# Changing a nanobody against a pentatricopeptide repeat protein

The target is a pentatricopeptide repeat-containing protein from Mesangiospermae.

Target sequence: MVKKAGKEEHHLWKKRDSAGSGQKALNLVRIVSGLPNEKEAVYGALDKWTAWEAEFPLIATSKALRILGKRKHWIRVIQVAKWMLSKGQGMTMGTFDILLLAFDMDRRVEEAESLWNMILHTHTRSISKRLFSRMISLYCHHDLPDKIIEVFADMEELGVKPDEDTVRKVAHAFQKLGEEEKQKLVLKKYLTRWKYIHLKGERVRVKRDPWDE

Starting nanobody, numbered sequentially rather than by an antibody scheme: QVQLVESGGGSVQAGGSLRLSCAASGSRTRIQIAGWFRQAPGKEREGVAALNAFLDITYYANSVKGRFTVSLDNAKNTVYLQMNSLKPEDTALYYCAANFRIAFDPNIFGLMDYWGQGTQVTVSA

A model of the two together, with the target as the first chain:
């Protein structure tokens, strides 16, 4: 006869470890928010925060990054993300996405480029549409239209379909570079589509004009 | 073409200091990982000191901790090894190595893509 009480007790303490990730995340955020912007202080406190964990608290740390990002604490996002990476953790598209956003907002374009190049060469077939859009947005924000075109070329080569916002940023980059023919081609290729609108309770397809933007 | 050129080697008496330099040329990007290795006669090449520029972390072999310091000048794309309190055991051919791409493997000495030809350091008793 199987002892059910023993199995349930083991599962309960494992469930509580996972259930505590929200509180751990808030505690991490409080700790780093009160520290000077010095690597040794931040890494030391985070190492101490994790010292008694049986495994790296990836869920809690990822939630903390999201909280810091929502609060627009970009320097703290960078510090925590770099610390995760120094522990061999967080090599995920989600961590890369928020780290690239933080570099964008903190005006650290060169670091974002270096990270992007690593992602392209190491994770080539796993790069999501979101990350391509992130980089194109970054280069748009920092007025680097030639870089936008380079990223978009990689996006097309890898078969990743751009969303409308990305296509319009690419089109504007071509315009800034004086490449009017290529501007028209990219708009025609991706934005000559039908869209649906509702008229009297019916879904009707109408042609979307790519030149309206 | 990427080239790593070491300089600063030479002879010094025990207790002395030397500073090695390694200039990178031919790269369109900055050094992301850099390190120094050494090989004494009859021994295997060993990692001495390394840094990860993106993470701002340095690593040292136990035999050189507290005596050697690795650093990077981003503007010159040049890595340095300051060697203090030198011992005869430090006598070796010292190699610079680098990687121009970000990587996060804790085995940093295994991440080197480019190598210099080496510079001799001789420490007399």
């Amino acid at each position: 006869m199987v002892k059910k009480a023993g199995k349930e007790e083991h599962h309960l303490w494992k469930k509580r470890d996972s259930a505590g990730s929200g509180q751990k995340a808030l505690n991490l955020v409080r700790i780093v928010s009160g520290l000077p912007n010095e690597k040794e202080a931040v890494y030391g406190a985070l190492d101490k925060w994790t010292a008694w964990e049986a495994e790296f608290p990836l869920i809690a740390t990822s939630k903390a990054l999201r909280i810091l990002g929502k609060r627009k604490h970009w320097i703290r996002v960078i510090q925590v993300a770099k610390w995760m990476l120094s522990k061999g953790q967080g090599m995920t598209m989600g961590t890369f996405d928020i780290l690239l956003l933080a570099f964008d907002m903190d005006r650290r374009v060169e670091e974002a480029e270096s990270l992007w190049n690593m992602i392209l060469h190491t994770h080539t077939r796993s790069i999501s549409k979101r990350l391509f859009s992130r980089m194109i947005s970054l280069y748009c924000h920092h007025d680097l239209p030639d870089k936008i075109i380079e990223v978009f070329a990689d996006m097309e080569e890898l078969g990743v379909k751009p969303d409308e916002d990305t296509v319009r940023k690419v089109a504007h980059a071509f315009q800034k570079l004086g490449e009017e023919e290529k501007q028209k081609l990219v708009l025609k290729k991706y934005l000559t589509r039908w869209k649906y609108i509702h008229l009297k309770g019916e879904r009707v397809r109408v042609k979307r004009d790519p030149w309206d933007e | 073409q990427v080239q790593l050129v070491e300089s600063g080697g030479g002879s010094v008496q025990a207790g002395g200091s030397l500073r090695l330099s390694c200039a990178a040329s031919g790269s369109r990007t900055r050094i992301q990982i850099a390190g120094w290795f050494r090989q004494a006669p009859g021994k295997e090449r060993e990692g001495v000191a390394a840094l990860n520029a993106f993470l701002d972390i340095t690593y040292y072999a136990n035999s050189v901790k507290g005596r050697f310091t690795v650093s990077l000048d981003n503007a010159k794309n040049t890595v340095y090894l300051q060697m203090n309190s030198l011992k005869p055991e430090d006598t070796a051919l010292y190699y610079c190595a680098a990687n121009f791409r970000i990587a996060f493997d804790p085995n940093i000495f295994g991440l080197m893509d480019y190598w210099g030809q080496g510079t001799q350091v001789t420490v007399s008793a």

All structures and binding effects here are computed predictions, not measurements.

## 1. Arg30→Gln/Phe104→Ala

With Arg30→Gln/Phe104→Ala, predicted affinity falls far below that of the starting design, which remains the incumbent, or best design so far. In the binder's CDR1, Gln30 loses arginine's salt bridge to target Glu110. In CDR3, Phe104 lies against target Leu85, Met91, Leu115 and Met118, whereas alanine reaches only Leu85. Uncovering this hydrophobic patch is a plausible cost, although the two changes are not separated.

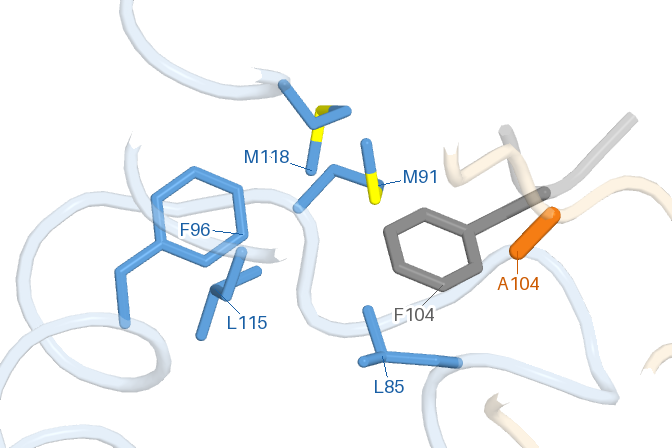
Phe104→Ala, with the old side chain gray, the new one orange, and target Leu85, Met91, Phe96, Leu115 and Met118 blue. Here and below, any dashes link polar atoms that lie close in one sampled model; a bond that most other predictions lack is treated as absent in the text.

## 2. Ile102→Thr/Phe104→Trp

Ile102→Thr/Phe104→Trp roughly retains the incumbent's predicted affinity and is not carried forward. In CDR3, Thr102 keeps target Ser114 and Met118 but loses Leu115. Trp104 keeps only Met91 of its old partners, while adding target Gly88 and a hydrogen bond to the Leu85 backbone. Elsewhere, binder Phe54 gains target Glu111 and Ser114, and binder Leu55 gains a backbone hydrogen bond to target Tyr43. These additions may offset the lost hydrophobic packing.

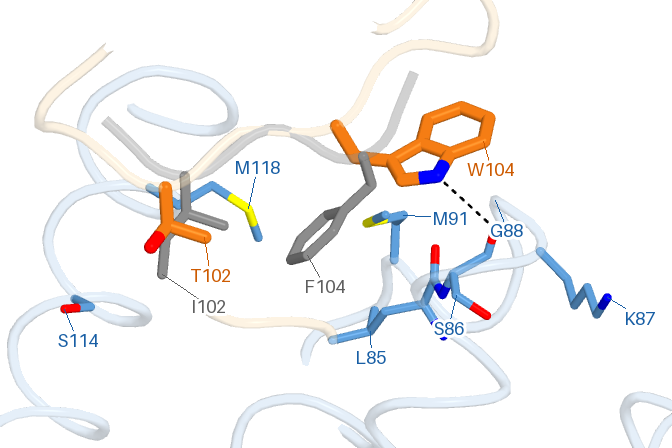
Ile102→Thr/Phe104→Trp near target Leu85, Gly88, Met91, Ser114 and Met118.

## 3. Arg30→Gly/Phe54→Leu

The Arg30→Gly/Phe54→Leu variant is judged about equivalent in modelled binding, so the incumbent stays. Gly30 cannot form the salt bridge to target Glu110. In CDR2, Leu54 preserves the backbone hydrogen bond to target Lys82 but rests on Glu111 instead of Lys82 and Phe103. Binder Ile102 also loses target Ser114. The salt bridge appears dispensable, and a smaller hydrophobic residue tolerable at position 54, at least in this combination.

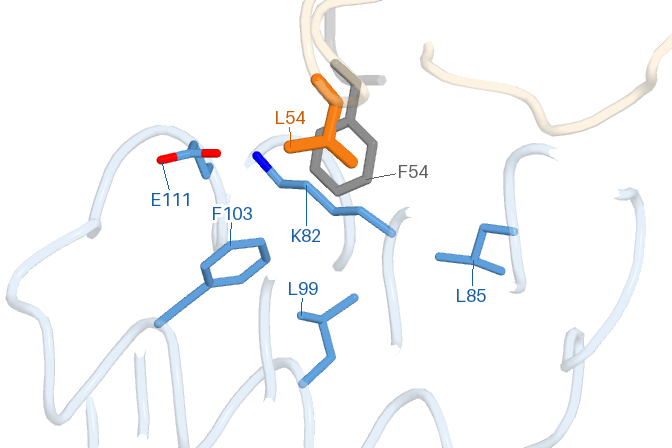
Phe54→Leu with target Lys82, Leu85, Leu99, Phe103 and Glu111.

## 4. Pro106→Leu/Asp113→Lys

The binder bearing Pro106→Leu/Asp113→Lys is predicted to stick to the target better than the incumbent, and both CDR3 changes are carried forward. Pro106 has no lasting contact, whereas Leu106 reaches target Lys87, whose long hydrocarbon stem can suit a nonpolar neighbour. Binder position 113 has no stable partner before or after. The new packing offers one explanation, but altered loop flexibility or the charge reversal could also contribute.

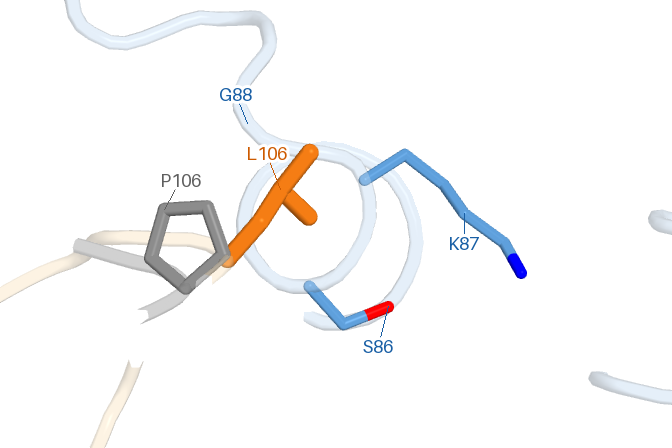
Pro106→Leu beside target Ser86, Lys87 and Gly88.

## 5. Asp56→Gln

For predicted binding, Asp56→Gln is essentially inconsequential, and it is not kept. In the incumbent's CDR2, Asp56 engages target Lys39 through packing, a backbone hydrogen bond and a salt bridge. Neutral glutamine gives up only the salt bridge, while binder Phe54 picks up target Glu111. The charge pair may add little, as is common where water competes for the charges.

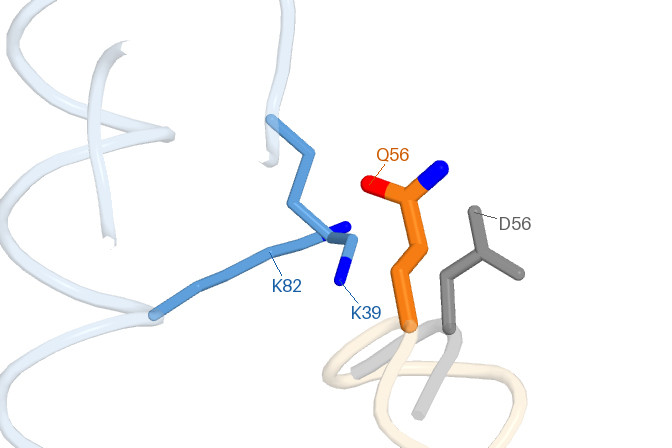
Asp56→Gln with target Lys39 and Lys82.

## 6. Arg101→Ser/Phe104→Pro

Against the target, the Arg101→Ser/Phe104→Pro variant is predicted to perform far worse than the incumbent and is dropped. Arg101 in CDR3 lies along target Met118 and His121 and hydrogen-bonds to the histidine, while the short serine holds neither. Pro104 retains target Met91 but loses Leu85 and Met118. Both changes strip contact from the same loop, and proline may also distort its backbone.

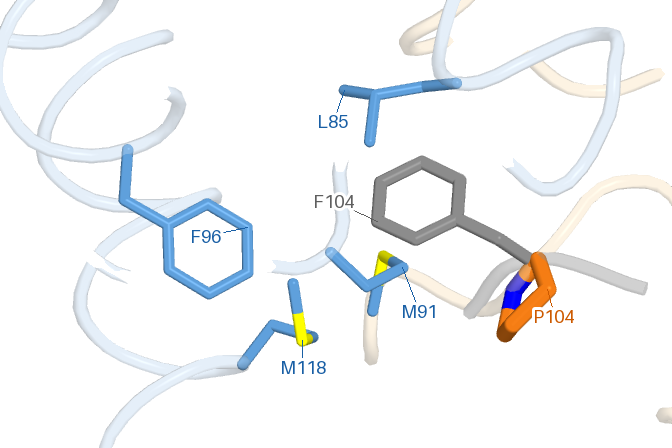
Phe104→Pro with target Leu85, Met91, Phe96 and Met118.

## 7. Arg101→Lys/Phe104→Tyr

With Arg101→Lys/Phe104→Tyr, computed affinity falls steeply, and the incumbent stands. The variant cannot be placed reliably on the target. We therefore cannot say what replaces the contacts of Arg101 with target Met118 and His121, or those of Phe104 with target Leu85, Met91 and Met118. Preserving charge and aromatic character evidently does not guarantee a similar prediction.

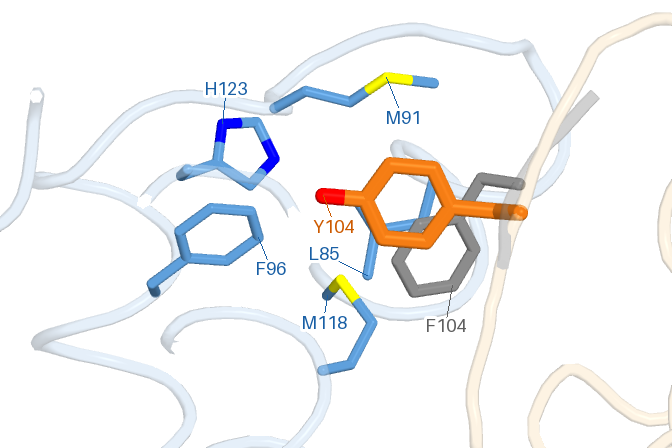
Phe104→Tyr with target Leu85, Met91, Phe96, Met118 and His123.

## 8. Phe104→Tyr

Phe104→Tyr alone leaves predicted affinity diminished versus the incumbent, so phenylalanine stays. Tyrosine keeps target Met91 but loses Leu85 and Met118. Its hydroxyl may be awkward to accommodate in this nonpolar patch, and it shows no compensating hydrogen bond like that of Trp104. The loss is smaller than in variant 7, suggesting that Lys101 adds a cost there.

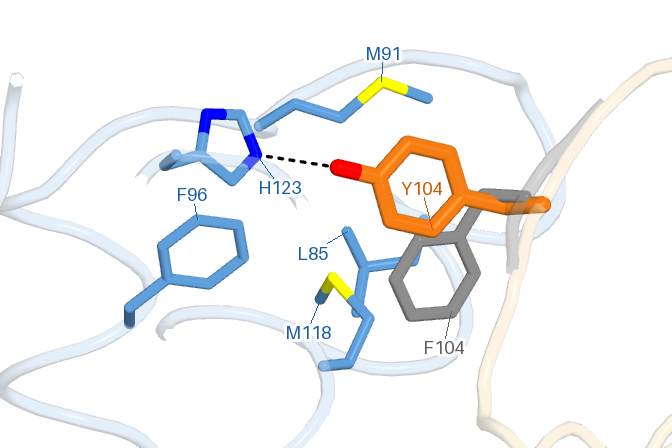
Phe104→Tyr among target Leu85, Met91, Phe96, Met118 and His123.

## 9. Arg101→Leu

The Arg101→Leu variant is judged better than the incumbent in modelled binding and replaces it. Leucine stays against target His121 and gains Asn117, giving up Met118 and the hydrogen bond to His121. Binder Phe104 also loses target Met118. The contacts alone do not explain the gain. Perhaps leucine covers this helix surface without the cost of immobilizing a long, charged side chain and removing its surrounding water.

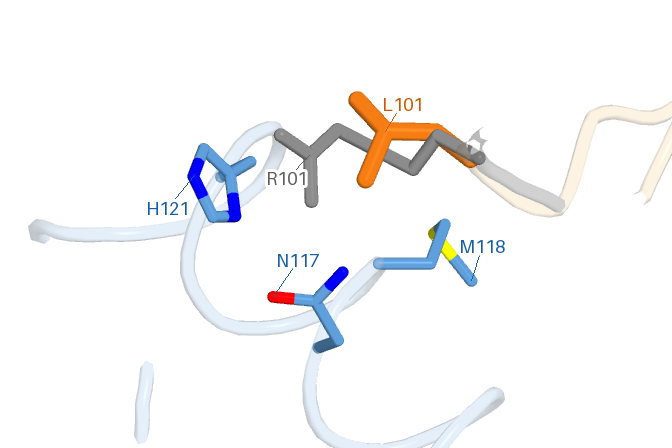
Arg101→Leu beside target Asn117, Met118 and His121.

## 10. Phe54→Lys/Leu101→Ile

The binder bearing Phe54→Lys/Leu101→Ile is expected to stick far less well than the incumbent and is set aside. No dependable bound structure emerges. In the incumbent, Phe54 nestles against target Lys82, Leu99, Phe103 and Leu115, so lysine would bring a positive charge into a largely hydrophobic site beside another lysine. Ile101 might also fit target Asn117 and His121 less well than leucine does.

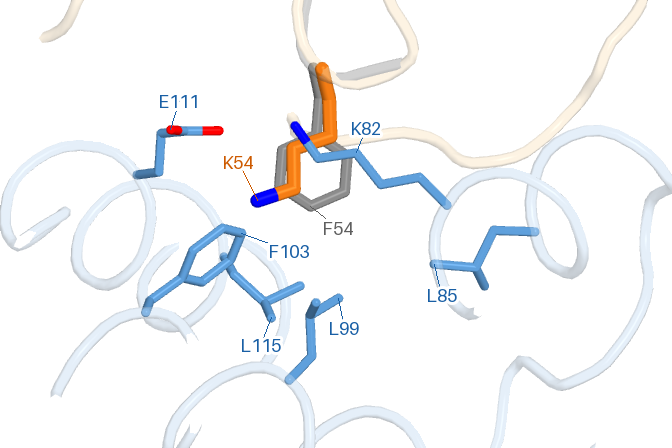
Phe54→Lys, laid onto the earlier design's pose, with target Lys82, Leu99, Phe103 and Leu115.

## 11. Leu101→Pro/Leu106→Met

For predicted binding, Leu101→Pro/Leu106→Met is very harmful, and neither change is kept. Pro101 loses target Asn117 and His121. Met106 settles against target Lys87, where the incumbent's Leu106 only grazes Ser86, Lys87 and Gly88, and binder Phe104 regains target Met118. Since the lost contacts belong to position 101, proline is the likelier cause, though it is not tested alone.

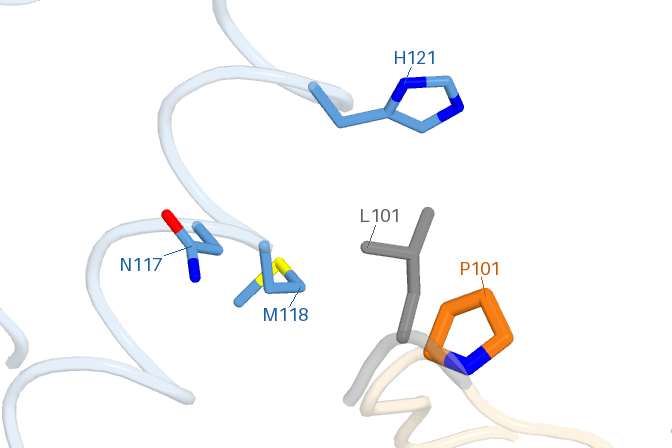
Leu101→Pro with target Asn117, Met118 and His121.

## 12. Arg30→Tyr/Leu101→Val

The Arg30→Tyr/Leu101→Val variant is predicted to perform far worse against the target, leaving the incumbent in place. Tyr30 rests on target Glu110, which Arg30 only brushes in the incumbent. Val101 contacts target Met118 instead of Asn117 and His121. Valine is shorter than leucine and branches nearer the backbone, so it may lack the reach, but a cost from tyrosine cannot be excluded.

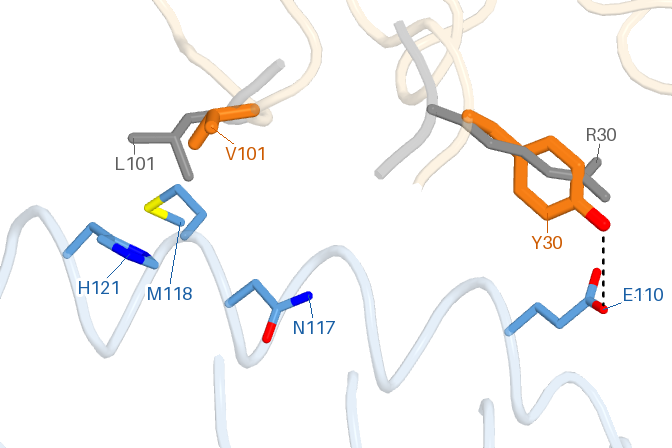
Arg30→Tyr/Leu101→Val with target Glu110, Asn117, Met118 and His121.

## 13. Phe54→Asp/Leu55→Trp

With Phe54→Asp/Leu55→Trp, predicted affinity falls sharply, and the incumbent stays. The variant's placement is too uncertain to assign contacts. Aspartate would put a charge where Phe54 meets the nonpolar target residues Leu99, Phe103 and Leu115. Tryptophan could crowd the space that Leu55 occupies against target Lys82, Leu85 and Ser86. Either might unseat CDR2.

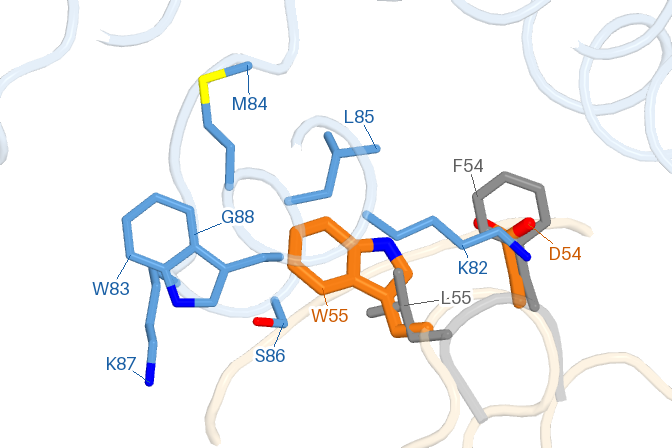
Phe54→Asp/Leu55→Trp, laid onto the earlier design's pose, with target residues Lys82 through Gly88.

## 14. Thr29→Ser/Arg30→Lys

Thr29→Ser/Arg30→Lys retains about the same computed affinity as the incumbent and is not adopted. Binder position 29 only skims target Asn117, whether it is threonine or serine. Lys30 loses arginine's marginal contact with target Glu110. These CDR1 side chains seem to have little at stake in this model.

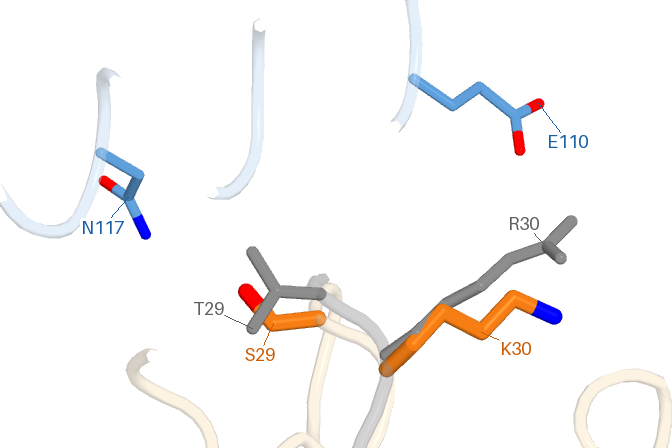
Thr29→Ser/Arg30→Lys near target Glu110 and Asn117.

## 15. Arg30→Asn

The Arg30→Asn variant is judged roughly equivalent to the incumbent in predicted binding, so arginine remains. Asparagine has no persistent partner in place of arginine's faint contact with target Glu110. This isolated change supports the inference from variant 3 that binder position 30 needs no positive charge. It also points toward Ala104 as the larger problem in variant 1.

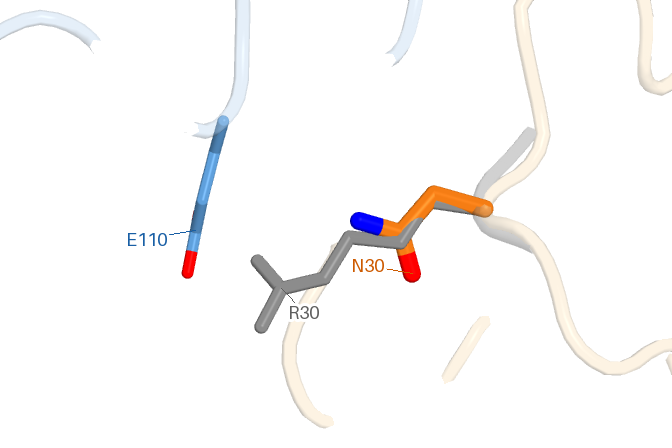
Arg30→Asn near target Glu110.

## 16. Ile102→Val/Leu111→Ala

The binder bearing Ile102→Val/Leu111→Ala is predicted to stick better and becomes the incumbent. Val102 keeps target Ser114 and Met118 but loses Leu115, while binder position 111, also in CDR3, has no sustained contact in either form. Binder Phe104 regains target Met118, and binder Leu55 loses target Leu85. These exchanges do not clearly explain the improvement. Smaller side chains may let CDR3 settle differently, but neither change can take the credit alone.

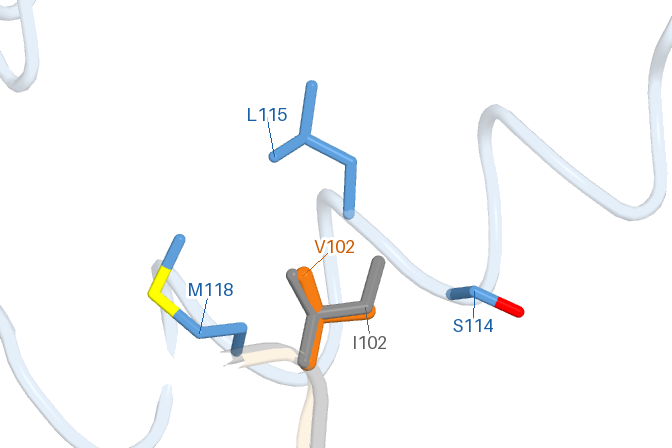
Ile102→Val beside target Ser114, Leu115 and Met118.

## 17. Asp56→Asn/Phe100→Tyr

For modelled binding, Asp56→Asn/Phe100→Tyr makes little difference, and the incumbent is kept. Asn56 loses the salt bridge to target Lys39 but preserves the backbone hydrogen bond, which requires no charged side chain. In CDR3, either aromatic residue at position 100 only grazes target Asn117, so the added hydroxyl seems to gain nothing.

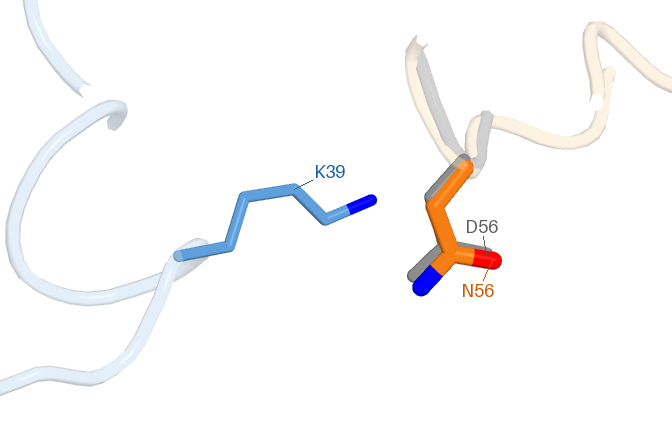
Asp56→Asn beside target Lys39.

## 18. Asp56→Gln

Against the target, the Asp56→Gln variant is predicted to perform on par with the incumbent and is not carried forward. Glutamine again keeps the backbone hydrogen bond to target Lys39 without the salt bridge. Seeing the result of variant 5 recur with a different CDR3 strengthens the inference that this charge is optional.

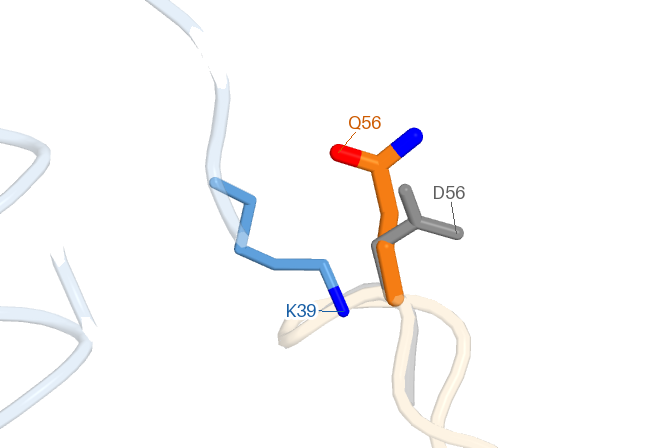
Asp56→Gln beside target Lys39.

## The final design and what the target favors

The best design overall is variant 16, which carries Arg101→Leu/Ile102→Val/Pro106→Leu/Leu111→Ala/Asp113→Lys, all in CDR3. It is predicted to bind far better than the starting design, and its interface is modelled with confidence.

Final sequence: QVQLVESGGGSVQAGGSLRLSCAASGSRTRIQIAGWFRQAPGKEREGVAALNAFLDITYYANSVKGRFTVSLDNAKNTVYLQMNSLKPEDTALYYCAANFLVAFDLNIFGAMKYWGQGTQVTVSA

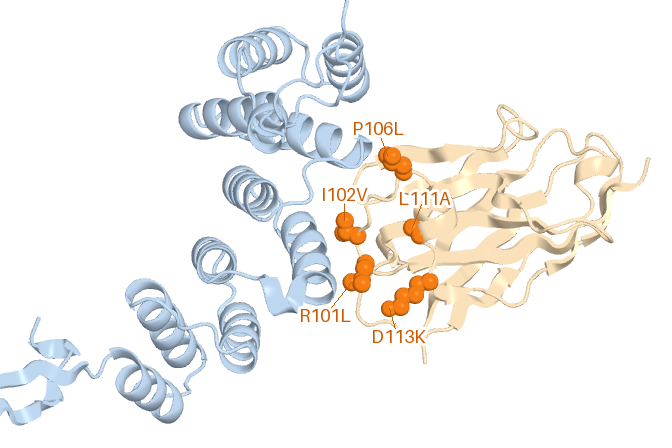
The whole final complex, with the target pale blue, the binder pale orange, and side chains that differ from the start as orange spheres.

The predictions favor a largely hydrophobic interface carried by CDR2 and CDR3. Binder Phe104 covers target Leu85, Met91 and Met118, while binder Phe54 lies against target Lys82, Leu99, Phe103 and Leu115. Both positions appear to prefer sizeable nonpolar side chains, with Trp104 and Leu54 each tolerated in a paired change. Binder Leu55 extends the surface over target Lys82 and Ser86.

At binder position 101, leucine against target Asn117 and His121 is the only improvement isolated to a single change. The favored design also places Val102 against target Ser114 and Met118, and Leu106 against target Lys87 and Gly88. Their benefits cannot be separated from those of binder Ala111 and Lys113, which make no lasting contact.

Salt bridges seem less important. Binder Arg30 pairs with target Glu110 and binder Asp56 with target Lys39, yet each position accepts a neutral amide with little predicted effect. Binder Gln32 hydrogen-bonds to target Ser114, but its contribution is untested.

The predictions disfavor tyrosine at binder position 104. On the less direct evidence of paired changes, they also argue against alanine or proline at 104, a charge at 54, tryptophan at 55, and serine, lysine, proline, valine or isoleucine at 101. What they favor is nonpolar side chains whose shapes suit each site, since hydrophobicity alone does not appear to be enough.